The starting design is a 117-residue nanobody (VHH) modelled against the pilus retraction motor protein PilT from Pseudomonadota. Nothing here is measured: every structure and every effect on binding is a model's prediction.

Target sequence: MRILLDSHLLVWISEESPRLPKIVERLLEDGEHRFFFSAASLWELAIKSALGKSDYHVDVMQLYSELLDNEYEELPLSSRHAFALAGLPPIHKDPFDRMLIAQSISEGMLLLTSDETIARYNGTIKLAR

Starting design: QVQLVESGGGLVQSGDSLRLSCTASGRIFKLDVMGWYRQAPGKRRELVADITSLGYTNYADSVKGRFTISRDNTKDTVYLQMNSLKPEDTAVYYCNAIAFKDLAEYWGKGTQVTVSS

Co-folded model of the target and the binder:
């Protein structure tokens, strides 16, 4: 199964954070899944780091390298994702989260998220607790 | 218990067409993704095409422009139209379906497609 990880989960995986939900750890240990990270998540983290708006002290280039070295796959942004974005109900306002939702729907990926608001969208989303 | 039943495989010549179908039965959950994988002898199983319940499609580069996936949600059936078949398309084709709500993934038993020169 193809699984798209939200930005918080990516950071928690890279930090080996105790905040990482056990279901995510179990899915990562199961050899049956392919894990993806969005270029939109890297973009969000880069913006927040440059503006000093995040408690995360994330080196985005190092995160990218570590993700690829650990066989995570990059999901680039495309026009198909932008078209799917227009069809989203206005439940969540964050443009980066809305792009992740649009990518998961149009690509047929399971979006794992720690955000209960994102999980209110139907279809391809699983709340990781 | 979901069961996937494939049909439409066979032996054809290079340049021919085939249409595969797969029907899901015994569903308890919405099938968010249906699609086709293939496995040639000595190779890994690879995605050929999939389609979401909303009609979004994905294709392997090797089949793009030659194969078309479609889906009838009222029948829980997925179709693969395979045009301009090549000997390298020879494989066992497996139907796949995913229900994200319960992390459930289902596989068919496979149908053989053989393309001769």
């Amino acid at each position: 199964m193809r699984i798209l990880l939200d930005s918080h989960l990516l950071v928690w995986i890279s930090e080996e954070s105790p905040r990482l939900p056990k279901i995510v750890e179990r899915l990562l240990e199961d050899g049956e899944h392919r894990f993806f990270f969005s270029a939109a998540s890297l973009w969000e983290l880069a913006i927040k780091s440059a503006l000093g708006k995040s408690d995360y002290h994330v080196d985005v280039m190092q995160l990218y390298s570590e993700l690829l070295d650990n066989e995570y796959e990059e999901l680039p942004l495309s026009s198909r994702h932008a078209f799917a974005l227009a069809g989203l109900p206005p439940i969540h306002k964050d443009p980066f989260d809305r792009m992740l939702i649009a990518q998961s729907i149009s690509e047929g990926m399971l979006l794992l998220t720690s955000d209960e608001t994102i999980a209110r969208y139907n279809g391809t989303i699983k709340l990781a607790r | 218990q979901v069961q996937l039943v494939e049909s439409g495989g066979g032996l054809v010549q290079s340049g021919d067409s085939l249409r595969l179908s797969c029907t899901a039965s015994g569903r308890i959950f919405k099938l968010d993704v249906m699609g086709w994988y293939r496995q040639a002898p000595g190779k890994r199983r690879e995605l050929v095409a999939d389609i979401t319940s909303l009609g979004y499609t994905n294709y392997a580069d090797s089949v793009k422009g030659r194969f078309t996936i479609s889906r009838d949600n009222t029948k829980d059936t997925v179709y693969l139209q395979m045009n301009s078949l090549k000997p390298e398309d020879t494989a066992v084709y497996y139907c796949n379906a995913i229900a994200f709500k319960d992390l459930a993934e289902y596989w068919g038993k496979g149908t053989q497609v053989t393309v001769s020169s």

Numbering runs sequentially along each chain rather than by an antibody scheme, and residues belong to the binder unless marked as the target's.

In CDR3, F100 lies against target M1, G108, M109, L110 and T124, I98 against target M1, and L103 against target M1 and K126. In CDR2, Y56 rests on the helical target residues A84, I105 and S106, and D50 forms a salt bridge with target R2. T57 hydrogen-bonds to target R80 through the backbone, while N58 bonds to target R80 and the backbone of target E107. In CDR1, V33 covers target G108.

## Trial 1

F100L, K101R and E105D together bring a large predicted loss in complex formation. The variant has no dependable placement on the target. K101 and E105 only graze target K126 and M1, and both keep their charge, so the likeliest cause is the smaller leucine failing to cover the patch beneath F100.

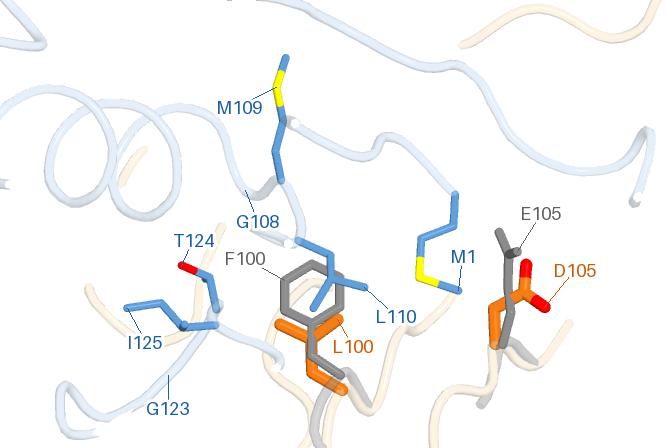
F100L and E105D overlaid on the earlier pose near target M1, M109, L110 and T124, with old side chains gray, new ones orange and target residues blue. Only one of the repeated predictions is pictured each time, with dashes for its possible hydrogen bonds; only those that persist from model to model count as bonds in the text.

## Trial 2

The D32L, D50G and L54N variant is predicted to be a far worse binder than the running best. Its position on the target is uncertain. Glycine removes the salt bridge to target R2 and loosens the backbone, while the other changes swap polarity at light contacts with target G123 and I105. Their shares in the loss cannot be separated.

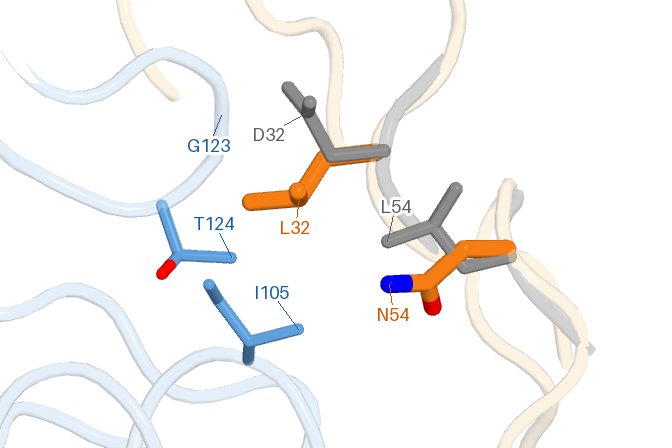
L54N and D32L superimposed on the earlier pose, beside target I105, G123 and T124.

## Trial 3

When V33D, Y56K and N58V are applied, modelled contact with the target weakens sharply. No reliable complex emerges. Charges replace the valine over target G108 and the ring over target A84, I105 and S106, probably at a cost in shedding water. Valine also cannot make the side-chain hydrogen bonds available to N58.

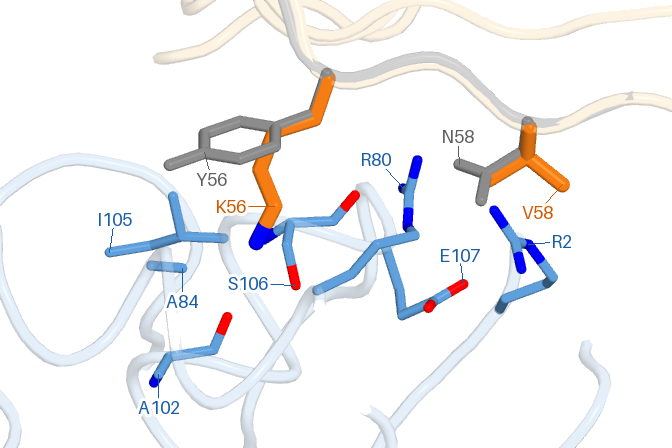
Y56K and N58V placed on the earlier pose, with target R80, A84, I105, S106 and E107.

## Trial 4

For Y56G, F100L and L103I, the predicted consequence is a large loss. The model cannot settle the binder in place. Both aromatic contacts go at once: glycine leaves the target helices around A84 and I105 uncovered, and leucine offers less surface to target M109 and L110. The branching shift at 103, beside target M1 and K126, is milder chemistry.

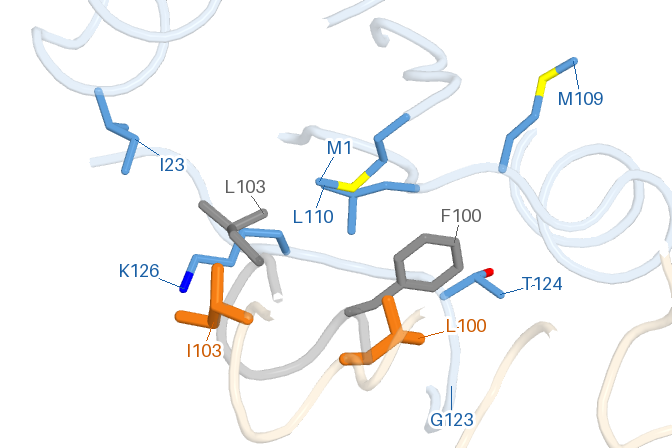
F100L and L103I overlaid on the earlier pose, near target M1, L110, T124 and K126.

## Trial 5

With Y56E, I98D and F100Y, the design is expected to bind far worse than the running best. Its docking is unreliable. Carboxylates replace the groups lying against target I105 and M1, whose nonpolar side chains cannot compensate a charge. Tyrosine keeps the ring at 100, but the effect of its hydroxyl is hidden by the other changes.

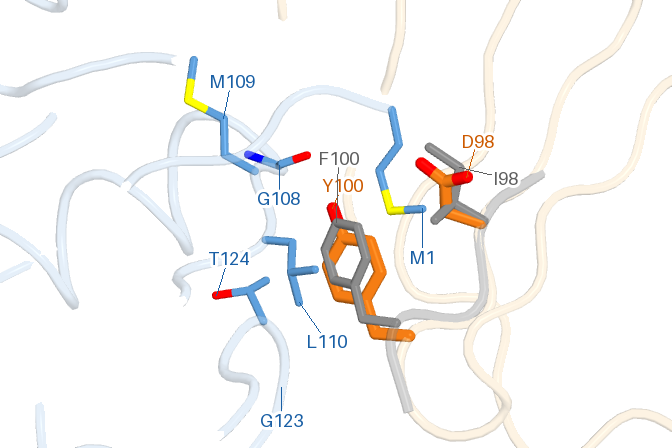
F100Y and I98D set on the earlier pose, with target M1, M109, L110 and T124.

## Trial 6

Once D50Y, Y56L and E105W are introduced, predicted binding falls steeply. No trustworthy arrangement is found, although F100 is untouched. Large rings replace acids near target R2 and M1 and may crowd the interface. Leucine at 56 stays hydrophobic but lacks the flat face that tyrosine presents to the target helices.

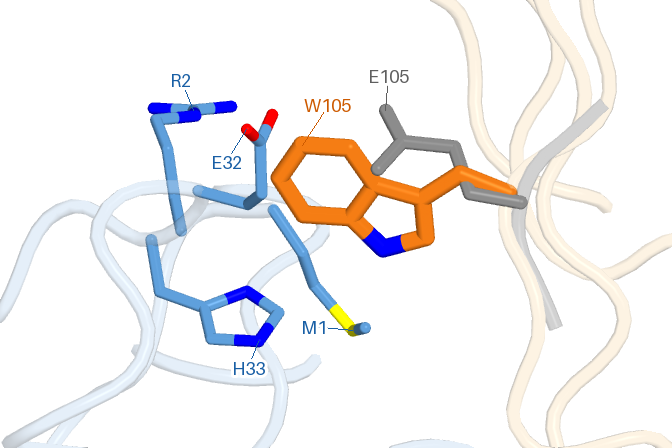
E105W superimposed on the earlier pose, near target M1, R2, E32 and H33.

## Trial 7

T52I, Y56R and F100T amount to a large predicted loss. The binder's placement is again uncertain. Threonine is small and partly polar for the patch around target M109 and L110, and arginine brings charge toward target I105. Both seem costlier than enlarging T52, which only skims target I105 and G108.

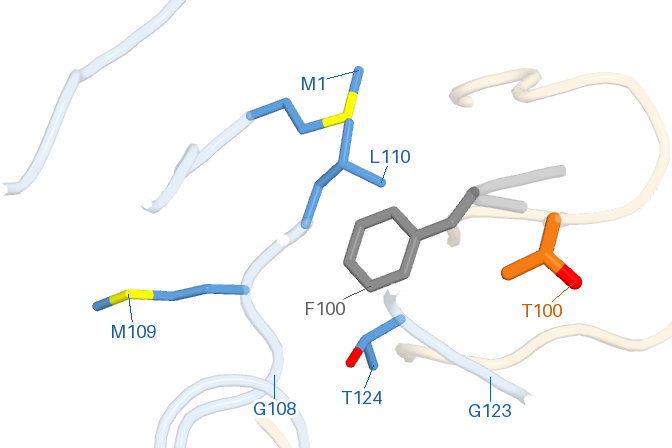
F100T overlaid on the earlier pose, among target M1, M109, L110 and T124.

## Trial 8

The D32I, I98A and F100I variant is a far worse predicted binder than the running best. It adopts no convincing pose. I98 and F100 share target M1, and shrinking both plausibly leaves that methionine poorly covered, even though the replacements are nonpolar. D32I removes a charge at the rim, by target G123.

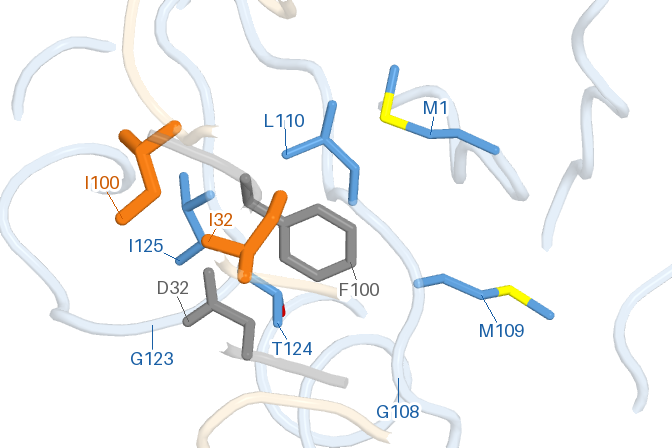
F100I and D32I with target M1, M109, L110, G123 and T124.

## Trial 9

When A99V, K101E and L103Y are applied, predicted contact with the target strengthens. This variant becomes the running best, and all three changes carry forward.

K101 sits close to the like-charged target K126, whereas E101 forms a salt bridge with it. Y103 gives up the leucine's contact with target M1, keeps target K126 and reaches the hydrophobic target residues I23, L27 and L110. V99 now brushes target M1, and E105 settles against it. Meanwhile, D50 loses its salt bridge to target R2, and F100 leaves target G108. Charge pairing and wider nonpolar burial probably outweigh these losses, though no single change can be credited.

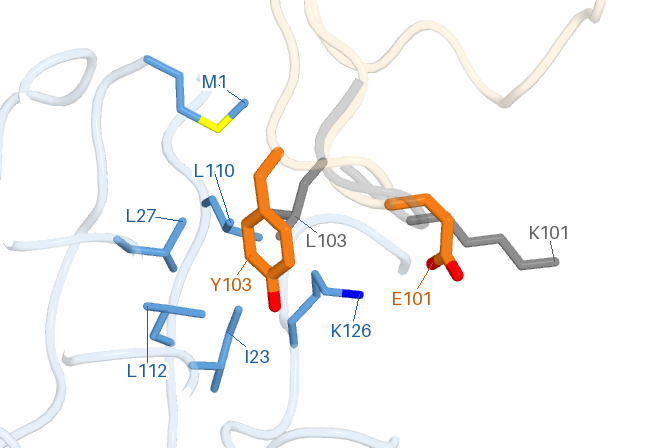
L103Y and K101E with target M1, I23, L27, L110 and K126.

## Trial 10

The predicted effect of E101R, Y103F and A104N is a large loss. The complex cannot be modelled reliably. Arginine replaces the partner of target K126 with a like charge, a plausible cause. Phenylalanine keeps the ring used against target I23, L27 and L110, and asparagine adds polar bulk at a faint contact with target M1.

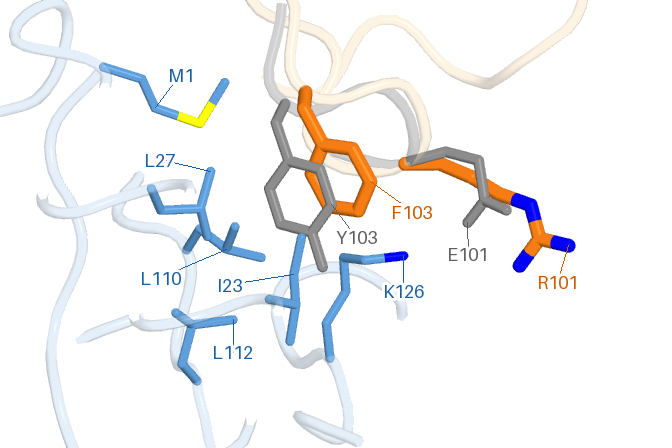
Y103F and E101R placed on the earlier pose, near target I23, L27, L110 and K126.

## Trial 11

Carrying D50L, T57H and Y103I, the design is predicted to bind about as well as the running best. The changes are not kept.

L50 remains marginal to target R2 and also grazes target E107. H57 preserves the bond to target R80, as suits a backbone interaction. I103 trades target I23 for M1 while retaining target L27, L110 and K126, so an aliphatic group can serve here. F100 loses target M1 and the E101 salt bridge disappears, suggesting that neither is indispensable in this setting.

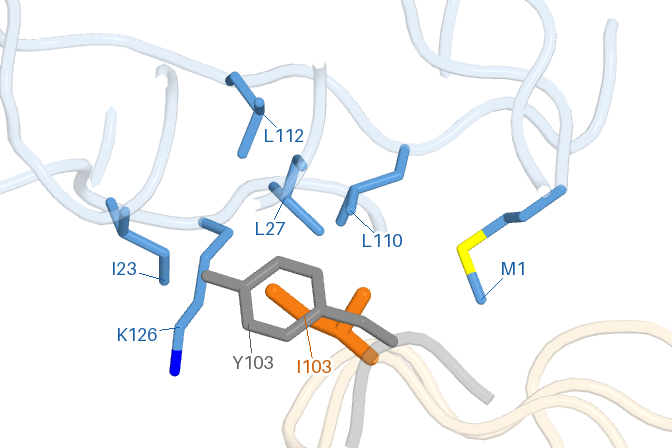
Y103I with target M1, I23, L27, L110 and K126.

## Trial 12

With T57L, F100I and Y103F in place, modelled binding weakens greatly. No firm pose results. The bond from 57 to target R80 uses the backbone, and 103 has already accepted a residue without a hydroxyl. Suspicion therefore falls mainly on replacing the ring over target M1, M109, L110 and T124 with a branched chain.

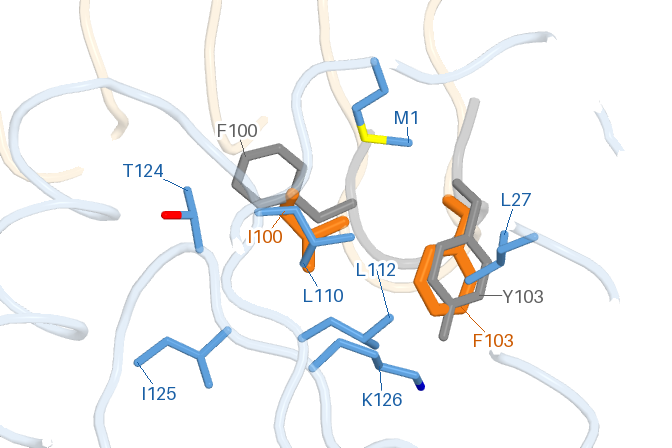
Y103F and F100I with target M1, L27, L110, T124 and K126.

## Trial 13

K30G, D32F and V33L produce a large predicted loss. Placement becomes unreliable despite an unchanged CDR3. K30 and D32 only skim target G123, so their contacts explain little. Leucine may be too long for the close approach to target G108, or the glycine and phenylalanine may reshape CDR1.

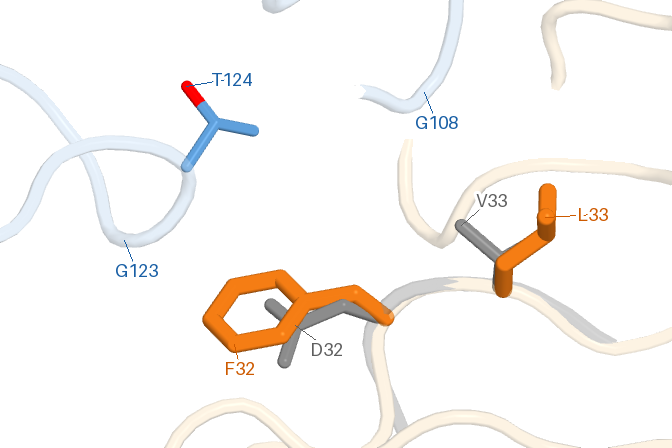
D32F and V33L overlaid on the earlier pose, beside target G108, G123 and T124.

## Trial 14

The T52Q, F100V and E101D variant is expected to bind far worse than the running best. The model finds no secure position for it. Valine probably underfills the space at target M109 and L110. Aspartate keeps the charge but has less reach toward target K126, and glutamine lengthens a side chain near target I105 and G108.

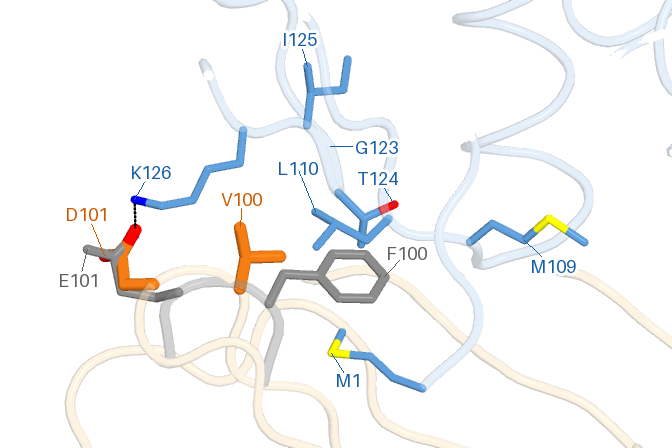
F100V and E101D with target M1, M109, L110, T124 and K126.

## Trial 15

When D32N, T57Y and D102E are applied, contact with the target is predicted to strengthen. The variant becomes the running best, with all three changes retained.

The contacts do not explain the gain. N32 grazes target G123 as the aspartate does, Y57 keeps the backbone bond to target R80, and position 102 has no persistent contact before or after. An indirect effect on loop shape is possible.

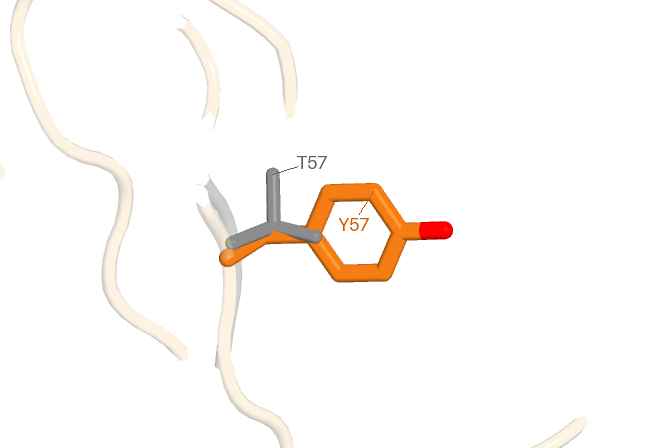
T57Y, with no target residue near enough to be drawn.

## Trial 16

For L54M, N58D and F100L, the computed consequence is a large loss. The binding mode is left unresolved. L54 only brushes target I105 and N122, and N58 by now lies loosely against target R2, R80 and E107. An aspartate there could repel target E107, but the smaller side chain at 100 disturbs the more substantial contact.

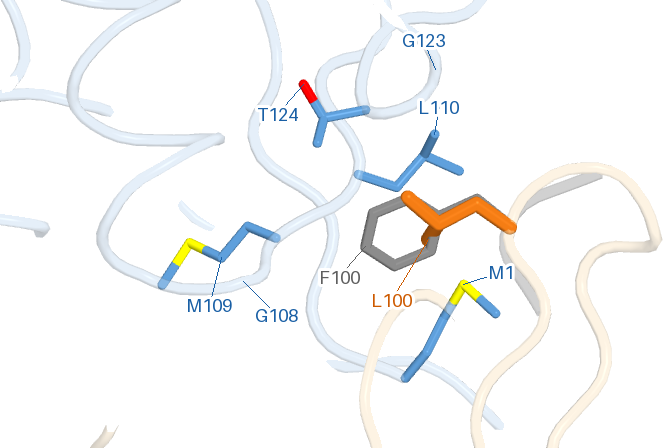
F100L superimposed on the earlier pose, with target M1, M109, L110 and T124.

## Trial 17

The Y57K, F100W and E101W variant is predicted to be a far worse binder than the running best. It has no dependable pose. Tryptophan is aromatic but may be too large for the phenylalanine's site. The second tryptophan removes the salt bridge to target K126, and lysine adds positive charge near target R80.

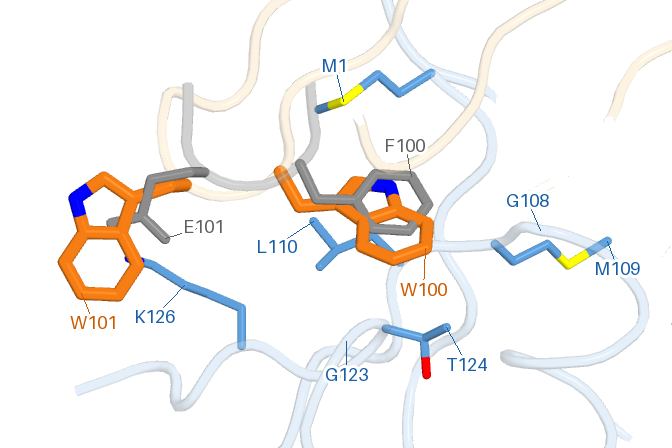
F100W and E101W with target M1, M109, L110, T124 and K126.

## Trial 18

Once Y56H, A104S and E105R are introduced, predicted binding weakens sharply, and the running best stands. The binder still docks. H56 keeps target I105 and S106, but its smaller ring no longer reaches target A84. E105 lies against target M1 and by this stage hydrogen-bonds to its backbone, whereas R105 merely grazes it. S104, like the alanine, hardly meets target M1. The thinner contacts at 56 and 105 probably underlie the loss.

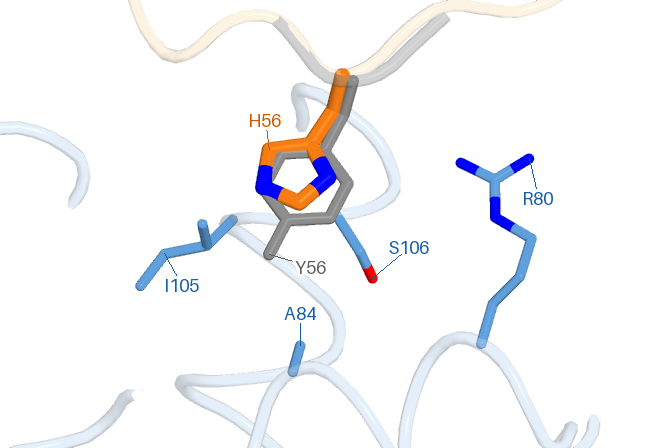
Y56H with target R80, A84, I105 and S106.

## Final design

The best design overall comes from trial 15 and carries D32N, T57Y, A99V, K101E, D102E and L103Y. It is predicted to bind far better than the start, with moderate confidence in the modelled interface.

Final sequence: QVQLVESGGGLVQSGDSLRLSCTASGRIFKLNVMGWYRQAPGKRRELVADITSLGYYNYADSVKGRFTISRDNTKDTVYLQMNSLKPEDTAVYYCNAIVFEEYAEYWGKGTQVTVSS

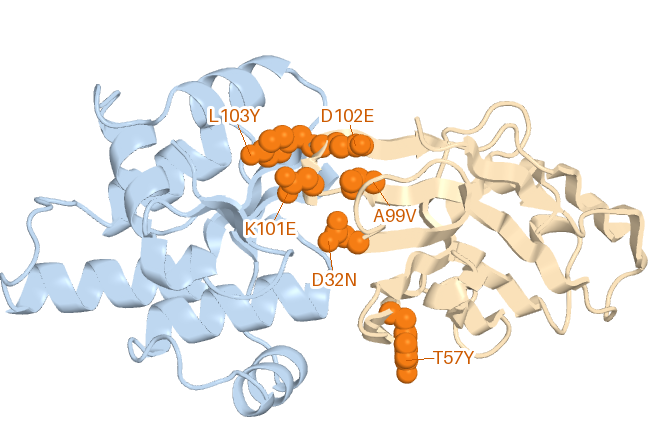
The whole final complex, with the target pale blue, the binder pale orange and side chains that differ from the start as orange spheres.

## What the predictions favor

The predictions favor phenylalanine at 100, over target M1, M109, L110 and T124, and tyrosine at 56, over target A84, I105 and S106. Every variant replacing either fares far worse, although each also carries other changes. A compact valine at 33 suits target G108, and isoleucine at 98 helps cover target M1.

Position 103 favors a sizeable hydrophobic side chain directed at target L27 and L110, with tyrosine also reaching target I23. Glutamate is the preferred residue at 101, opposite target K126, and at 105, against target M1. Position 57 engages target R80 through the backbone and accommodates threonine, histidine or tyrosine, while the starting salt bridge from D50 to target R2 appears dispensable.

The changes to avoid, on these predictions, are shrinking or enlarging the aromatic groups at 56 and 100, placing charge on the nonpolar contacts at 33, 56 and 98, and presenting positive charge to target K126.